The binder covers a mostly helical face of the target, a DUF3310 domain-containing protein. This surface combines small hydrophobic and aromatic side chains, a cluster of positive charges and a loop with exposed backbone.

Target sequence: MAKTRVSSPPSVAAQPTDVVNHPTHYTAGGIECIDAIAAATTGLEGIEAACTANAIKYLWRWKRKNGPEDLRKARWYINHMLGDN

Starting design, a 93-residue minibinder: NEFEEAGRFFSSLSDEEIAEFLVNEENFEWFLKMAYKFLRKFANVKFSSLSPEEQAFLLYVIRIDDIIEPKDKEKAKRLEEFMIDFFEEMKNQ

Computed backbone of the complex, before any changes:
Amino acid sequence: MAKTRVSSPPSVAAQPTDVVNHPTHYTAGGIECIDAIAAATTGLEGIEAACTANAIKYLWRWKRKNGPEDLRKARWYINHMLGDN
Amino acid sequence: NEFEEAGRFFSSLSDEEIAEFLVNEENFEWFLKMAYKFLRKFANVKFSSLSPEEQAFLLYVIRIDDIIEPKDKEKAKRLEEFMIDFFEEMKNQ
Repeated sequence: MAKTRVSSPPSVAAQPTDVVNHPTHYTAGGIECIDAIAAATTGLEGIEAACTANAIKYLWRWKRKNGPEDLRKARWYINHMLGDN
Repeated sequence: NEFEEAGRFFSSLSDEEIAEFLVNEENFEWFLKMAYKFLRKFANVKFSSLSPEEQAFLLYVIRIDDIIEPKDKEKAKRLEEFMIDFFEEMKNQ
């Protein structure tokens, strides 16, 4: 079977900025982490964007994955941006 | 450009397929080289100025340790260390 030959994912058409109508249950399924990262990093330069994205990634799923360890990882990236590492 | 191609490539695969691709050491090394070049090139460029495919590749670079972890925890650890080492290197420049 050929690898995915699909055009841009239909999610491109799902620019449902109607986030207002999607309560907190979207933190796991309604809004993907990728979308939150994109929104948060829009005006950042690459290094700041990458650090911010890493912090968001770990904060996004810490409770469902590694618990406090993911909080410490998020903190590392925040501290790096602050110059505290 | 090669980063847009990488973004399209990963976007055509499921996370599980990406993990299987990267457990191969040659593919893993290719990924690390691509990620390093990409992060260096775009260090001072705004995220919003990247093409959609470049943005996708950046997001894969950031998520890749989580994608590979179910299949290869050692490579996931190497990817986390790679990111930390990269930011330490940039701090000295």

All structures and binding outcomes here are computed by a model, and none is measured in an experiment. Substitutions always refer to the binder, and each variant is made from and compared with the running best, initially the starting design.

## Variant 1

Q: What do L13V, in a loop, and F87L, in helix 5, do together?

A: They give a large predicted gain and become part of the running best. Leu87 keeps the phenylalanine's contacts with target Ile47, Cys51, Trp76, Tyr77 and His80, loses Ala50, and hydrogen-bonds through its backbone to His80. Binder Met83 and Met90 join the interface, so the smaller side chain may let the helix settle. Position 13 makes no lasting contact, but its share is not isolated.

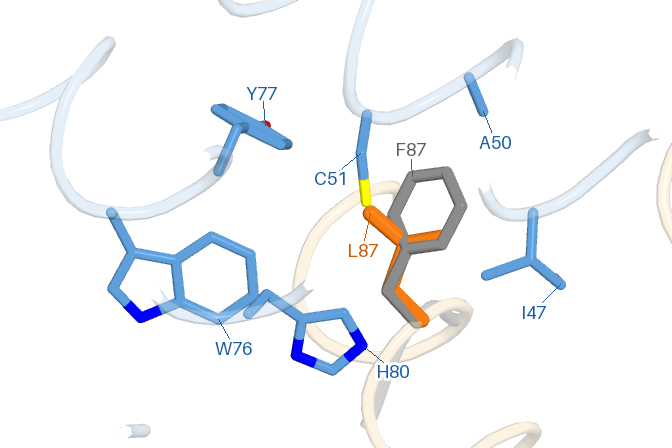
F87L among target Ile47, Trp76, Tyr77 and His80, with the old side chain gray, the new one orange and target residues blue. Dashes in these pictures mark polar contacts in a single prediction; the text counts only contacts that most of the models share.

## Variant 2

Q: How do N27Y in helix 3 and D65Y in helix 4 fare?

A: They are predicted to diminish binding sharply. Asp65's salt bridge to target Lys57 gives way to a ring that only grazes target Lys57, Arg61 and Lys73, perhaps too bulky for this charged patch. Position 27 stays off the interface.

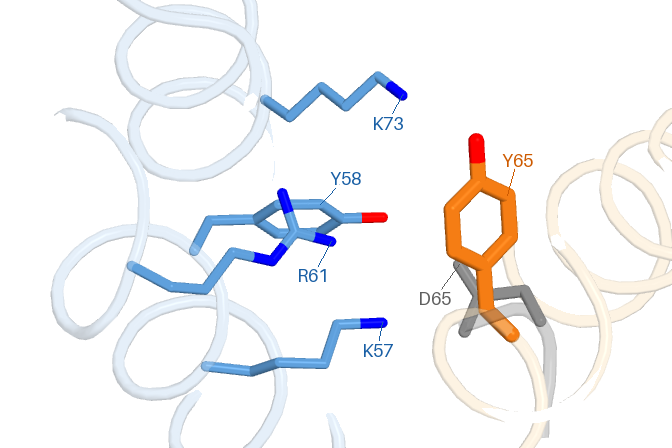
D65Y beside target Lys57, Arg61 and Lys73.

## Variant 3

Q: What follows from R63Y and D66E, both in helix 4?

A: The pair is predicted to be neutral and is not kept. Glu66 preserves the aspartate's salt bridges to target Arg61 and Lys65. Tyr63 rests against target Cys33 and Lys57, replacing the arginine's glancing contacts with no net benefit.

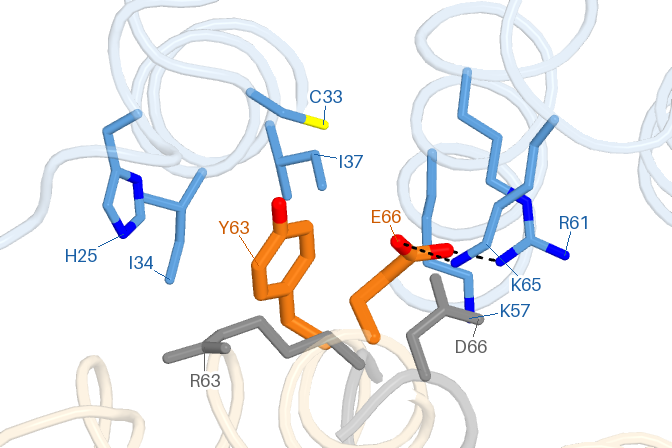
R63Y and D66E with target Cys33, Lys57, Arg61 and Lys65.

## Variant 4

Q: What about S11L in helix 1 with E80W in helix 5?

A: This variant is far less likely to bind, by the model. Glu80 hydrogen-bonds to target Tyr58 and pairs with target Lys73. Tryptophan trades both bonds for packing against target Lys73 and Trp76, and the binder shifts. Position 11 has no stable contact, so the lost polar bonds are the likelier cause.

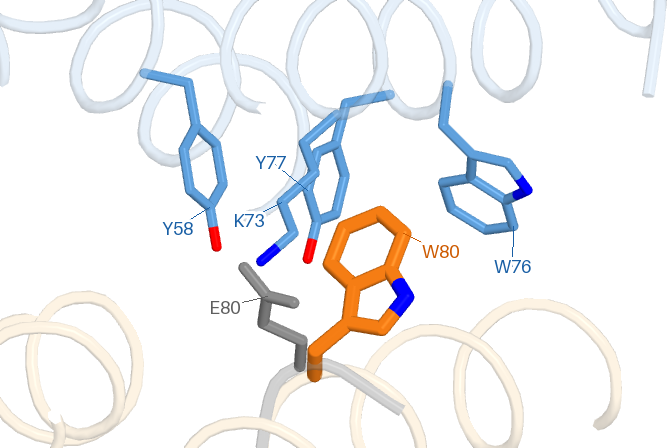
E80W near target Tyr58, Lys73 and Trp76.

## Variant 5

Q: What does the loop substitution F47I do alone?

A: It is predicted to boost binding and joins the running best. The side chain's contacts move from target Ala38 and Thr41 to Thr42 and Ala49, while the backbone hydrogen bond to target Leu44 holds. Binder Phe42 gains a backbone bond to target Gly46, suggesting that a compact hydrophobic residue lets the two chains fit more closely.

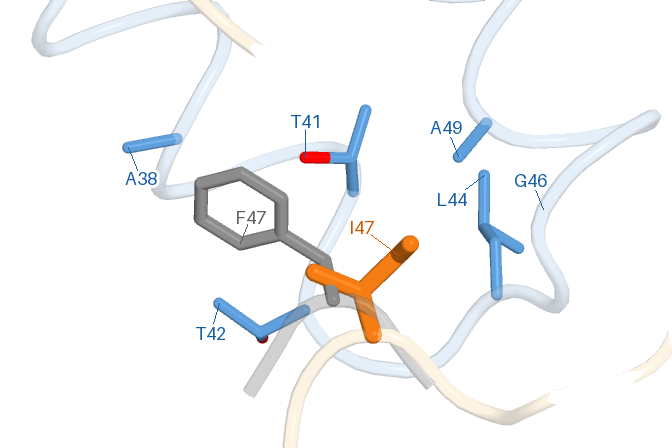
F47I among target Ala38, Thr41, Thr42 and Ala49.

## Variant 6

Q: How does the binder respond to I47T in that loop and M83T in helix 5?

A: The result is a predicted loss. Thr47 exchanges hydrophobic packing for hydrogen bonds to the backbone of target Thr41 and Gly43, and binder Ser48 loses its bonds to target Thr42. Thr83 touches target Tyr77, as methionine does. Either substitution could be responsible.

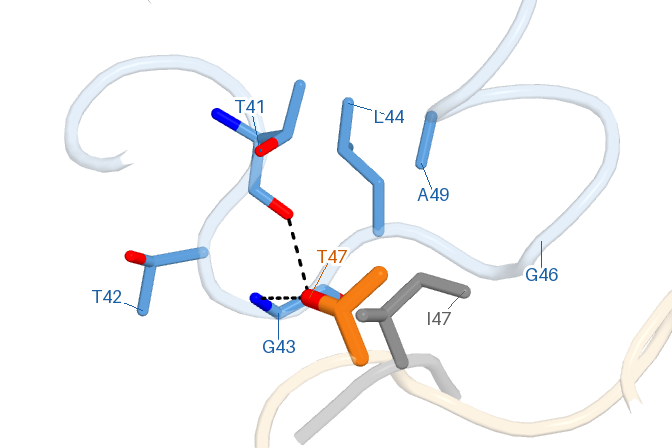
I47T beside target Thr41, Thr42 and Gly43.

## Variant 7

Q: What happens with A43G in helix 3 and M83R in helix 5?

A: They are predicted to be strongly deleterious. Glycine keeps the backbone bonds but lacks the methyl that touches target Ile47. Arg83 replaces packing against target Tyr77 with hydrogen bonds to target Asn54, Tyr58 and Tyr77, but brings its positive charge near target Lys57. The binder moves, and both repulsion and lost packing may contribute.

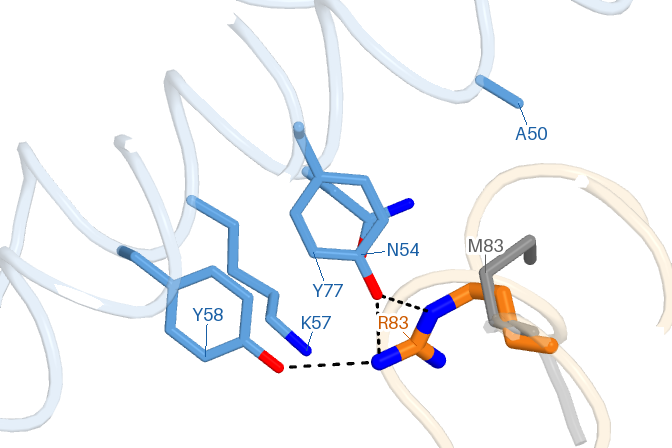
M83R with target Asn54, Lys57, Tyr58 and Tyr77.

## Variant 8

Q: And A43S in helix 3 with K91L in helix 5?

A: This variant is inferior by the score. Ser43 retains backbone bonds to target Gly46 and Ile47 but loses alanine's packing against the latter. Position 91 touches target His80 either way, which points to the serine without isolating it.

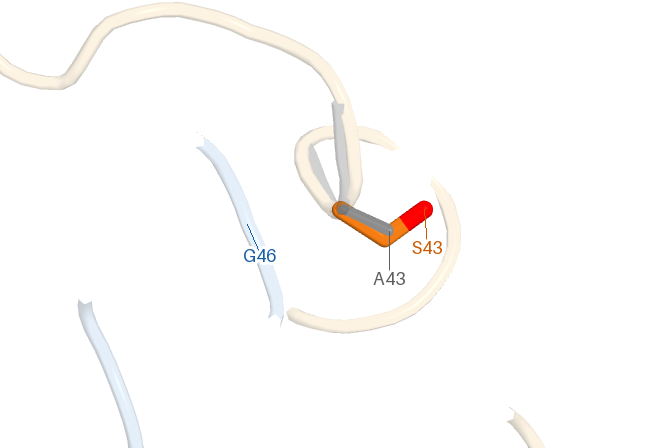
A43S next to target Gly46.

## Variant 9

Q: What if I47T is paired with F86W in helix 5?

A: Predicted binding is about unchanged, so the running best stays. Thr47 again swaps packing for bonds to the target's backbone, and binder Ser48 again loses its own. Trp86 keeps contact with target Ile47 and adds target Ala50. Either that offsets a cost of threonine, or threonine costs little.

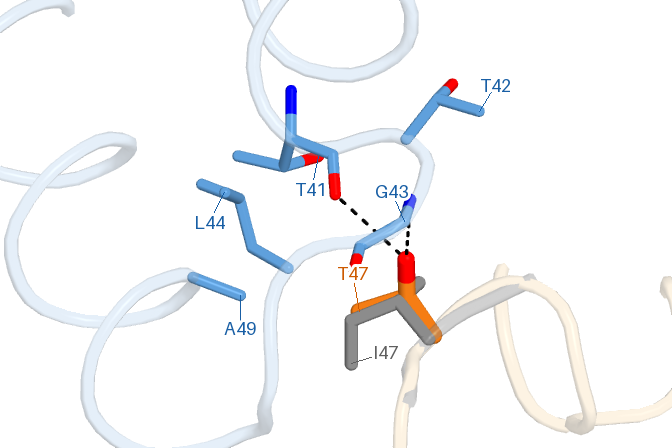
I47T near target Thr41, Gly43 and Leu44.

## Variant 10

Q: What is the effect of D65P in helix 4?

A: It is predicted to be beneficial and is carried forward. Proline gives up the salt bridge to target Lys57, but binder Asp66 takes it over. Proline often disrupts helices, yet here the handover may suit the interface better than two adjacent acids do.

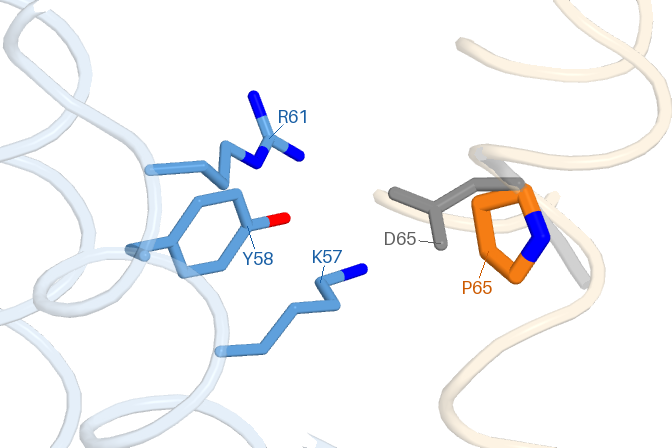
D65P beside target Lys57, Tyr58 and Arg61.

## Variant 11

Q: How does the loop substitution I47Y compare?

A: It brings a large predicted loss. Tyrosine leaves target Thr42 and Ala49 for Ala38 and Thr41, the earlier phenylalanine's partners, and the binder is displaced. The ring and its hydroxyl probably fit poorly here.

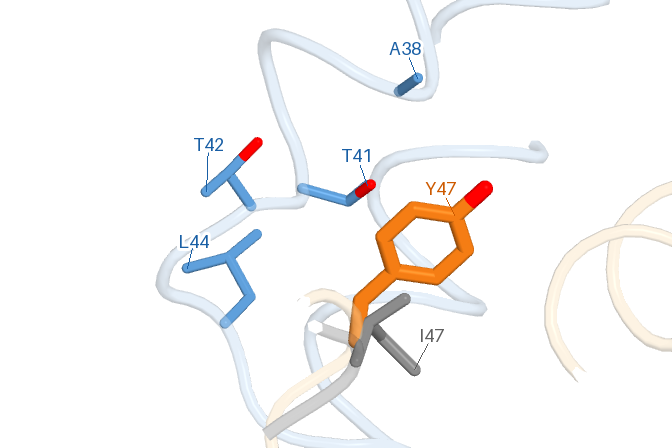
I47Y with target Ala38, Thr41 and Thr42.

## Variant 12

Q: What does D66H do in helix 4?

A: It makes the design less likely to bind, by the model. Histidine still lies against target Lys57, but the aspartate's salt bridges to target Lys57, Arg61 and Lys65 vanish. A mostly uncharged ring seems a poor replacement for an acid facing this cluster.

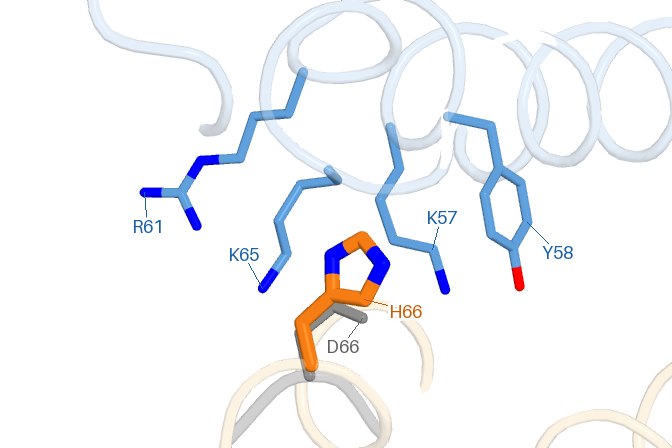
D66H facing target Lys57, Arg61 and Lys65.

## Variant 13

Q: Where does I84V in helix 5 leave the design?

A: It is about level by the score and is not retained. Both side chains touch target Trp76, so isoleucine's extra carbon appears dispensable.

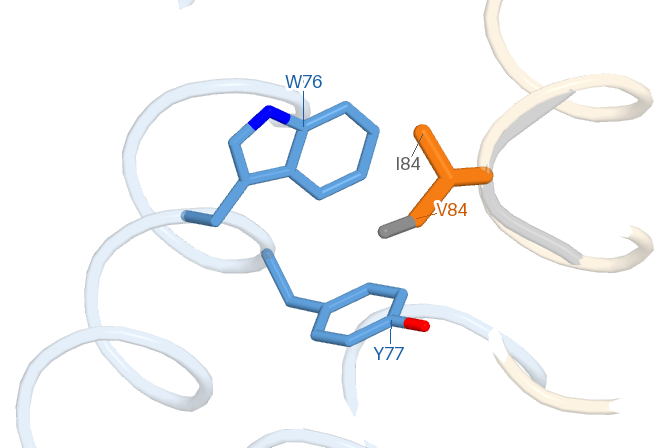
I84V by target Trp76 and Tyr77.

## Variant 14

Q: What comes of F42I in helix 3 with L58F in helix 4?

A: The variant is superior by the score and becomes the running best. Where Leu58 only brushes target Ala49, Phe58 covers target Thr41, Ala49 and Ala50, plausibly filling space above these small residues. Ile42 adds packing to the existing backbone bond with target Gly46. Neither substitution can be credited alone.

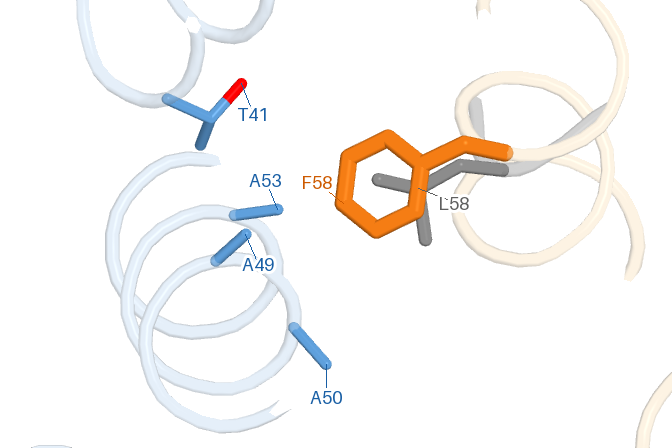
L58F with target Thr41, Ala49 and Ala50.

## Variant 15

Q: How do the loop substitutions V45Y and I47H fare?

A: Together they are predicted to diminish binding. Their backbone bonds to target Gly46 and Leu44 disappear, along with the isoleucine's packing. Tyr45 merely skims target Glu45, to which His47 makes a backbone hydrogen bond. The binder shifts and its Ala43 loses backbone bonds too, suggesting a misaligned loop.

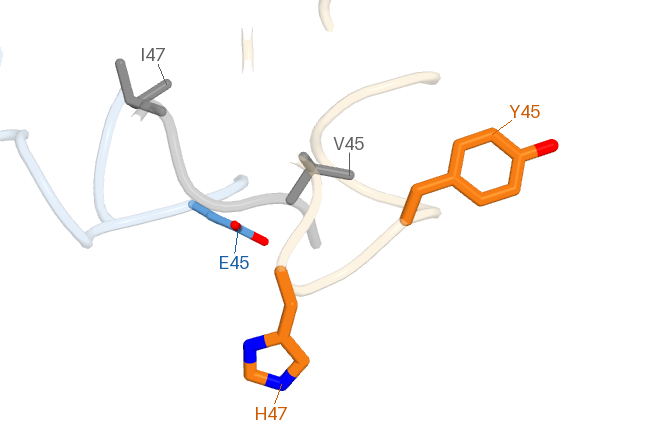
V45Y and I47H around target Glu45.

## Variant 16

Q: What about K46L in the loop and I84K in helix 5?

A: The model sees little difference, and neither is kept. Leu46 firms up the lysine's light contacts with target Gly43, Leu44 and Glu45. Lys84 still touches target Trp76, presumably through its hydrocarbon stem.

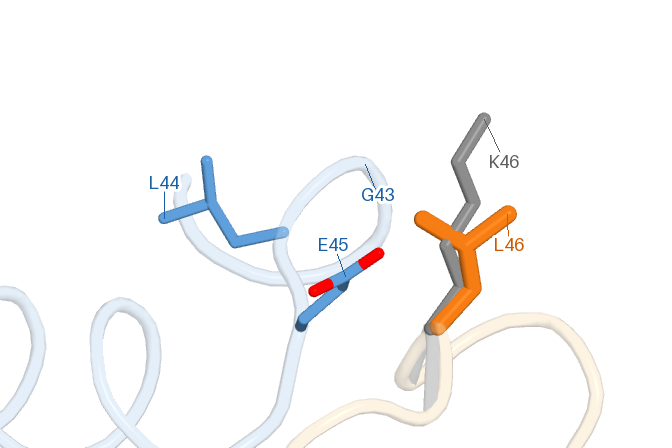
K46L along target Gly43, Leu44 and Glu45.

## Variant 17

Q: What do N44A in the loop and E88W in helix 5 do?

A: They are predicted to be neutral, leaving the running best in place. Position 44 hardly reaches target Glu45 in either form. Trp88 extends the glutamate's contact with target Trp76 to His80 and Asn85. The contacts do not explain why this brings no gain.

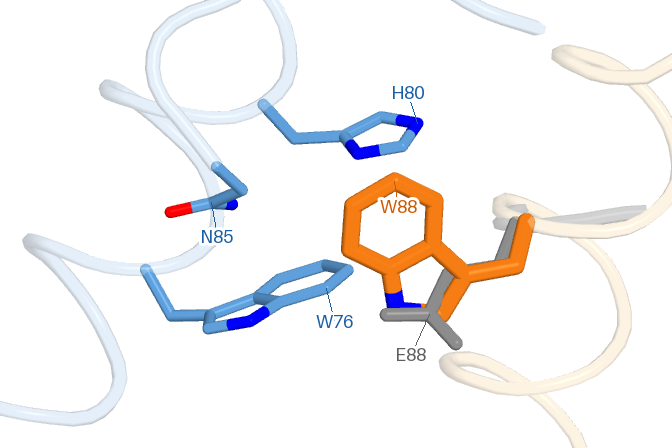
E88W near target Trp76, His80 and Asn85.

## What the target wants

The best design overall is variant 14, which carries L13V, F42I, F47I, L58F, D65P and F87L. It shows a large predicted gain over the start, with a confidently modelled interface.

Final sequence: NEFEEAGRFFSSVSDEEIAEFLVNEENFEWFLKMAYKFLRKIANVKISSLSPEEQAFFLYVIRIPDIIEPKDKEKAKRLEEFMIDFLEEMKNQ

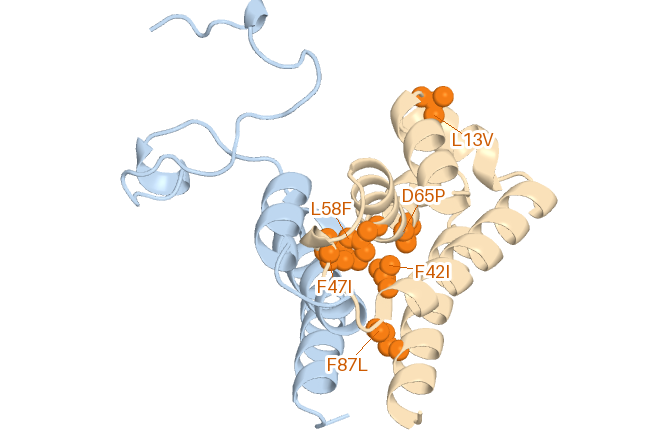
The final complex, with the target pale blue, the binder pale orange and side chains that differ from the start as orange spheres.

Along the target's loop, the predictions favor backbone pairing: binder positions 42, 43, 45, 47 and 48 bond to target Thr42, Leu44, Gly46 and Ile47. Compact hydrophobic side chains suit this stretch, most clearly isoleucine at binder position 47 and probably alanine at 43. Binder Ile42 and Phe58 are favored as a pair.

At the positive patch, the model prefers an acid at binder position 66, facing target Lys57, Arg61 and Lys65, and proline over aspartate at binder position 65. It also appears to favor binder Glu80 opposite target Tyr58 and Lys73.

In helix 5, binder Met83, Phe86, Leu87 and Met90 supply nonpolar packing across target Ile47, Cys51, Trp76, Tyr77 and His80, while binder positions 84 and 88 tolerate the changes tried.

The predictions argue against rings at binder position 47 and loss of charge at 66. Less certainly, because they come in pairs with other substitutions, they also disfavor glycine or serine at 43, tyrosine at 45 or 65, tryptophan at 80, and threonine or arginine at 83.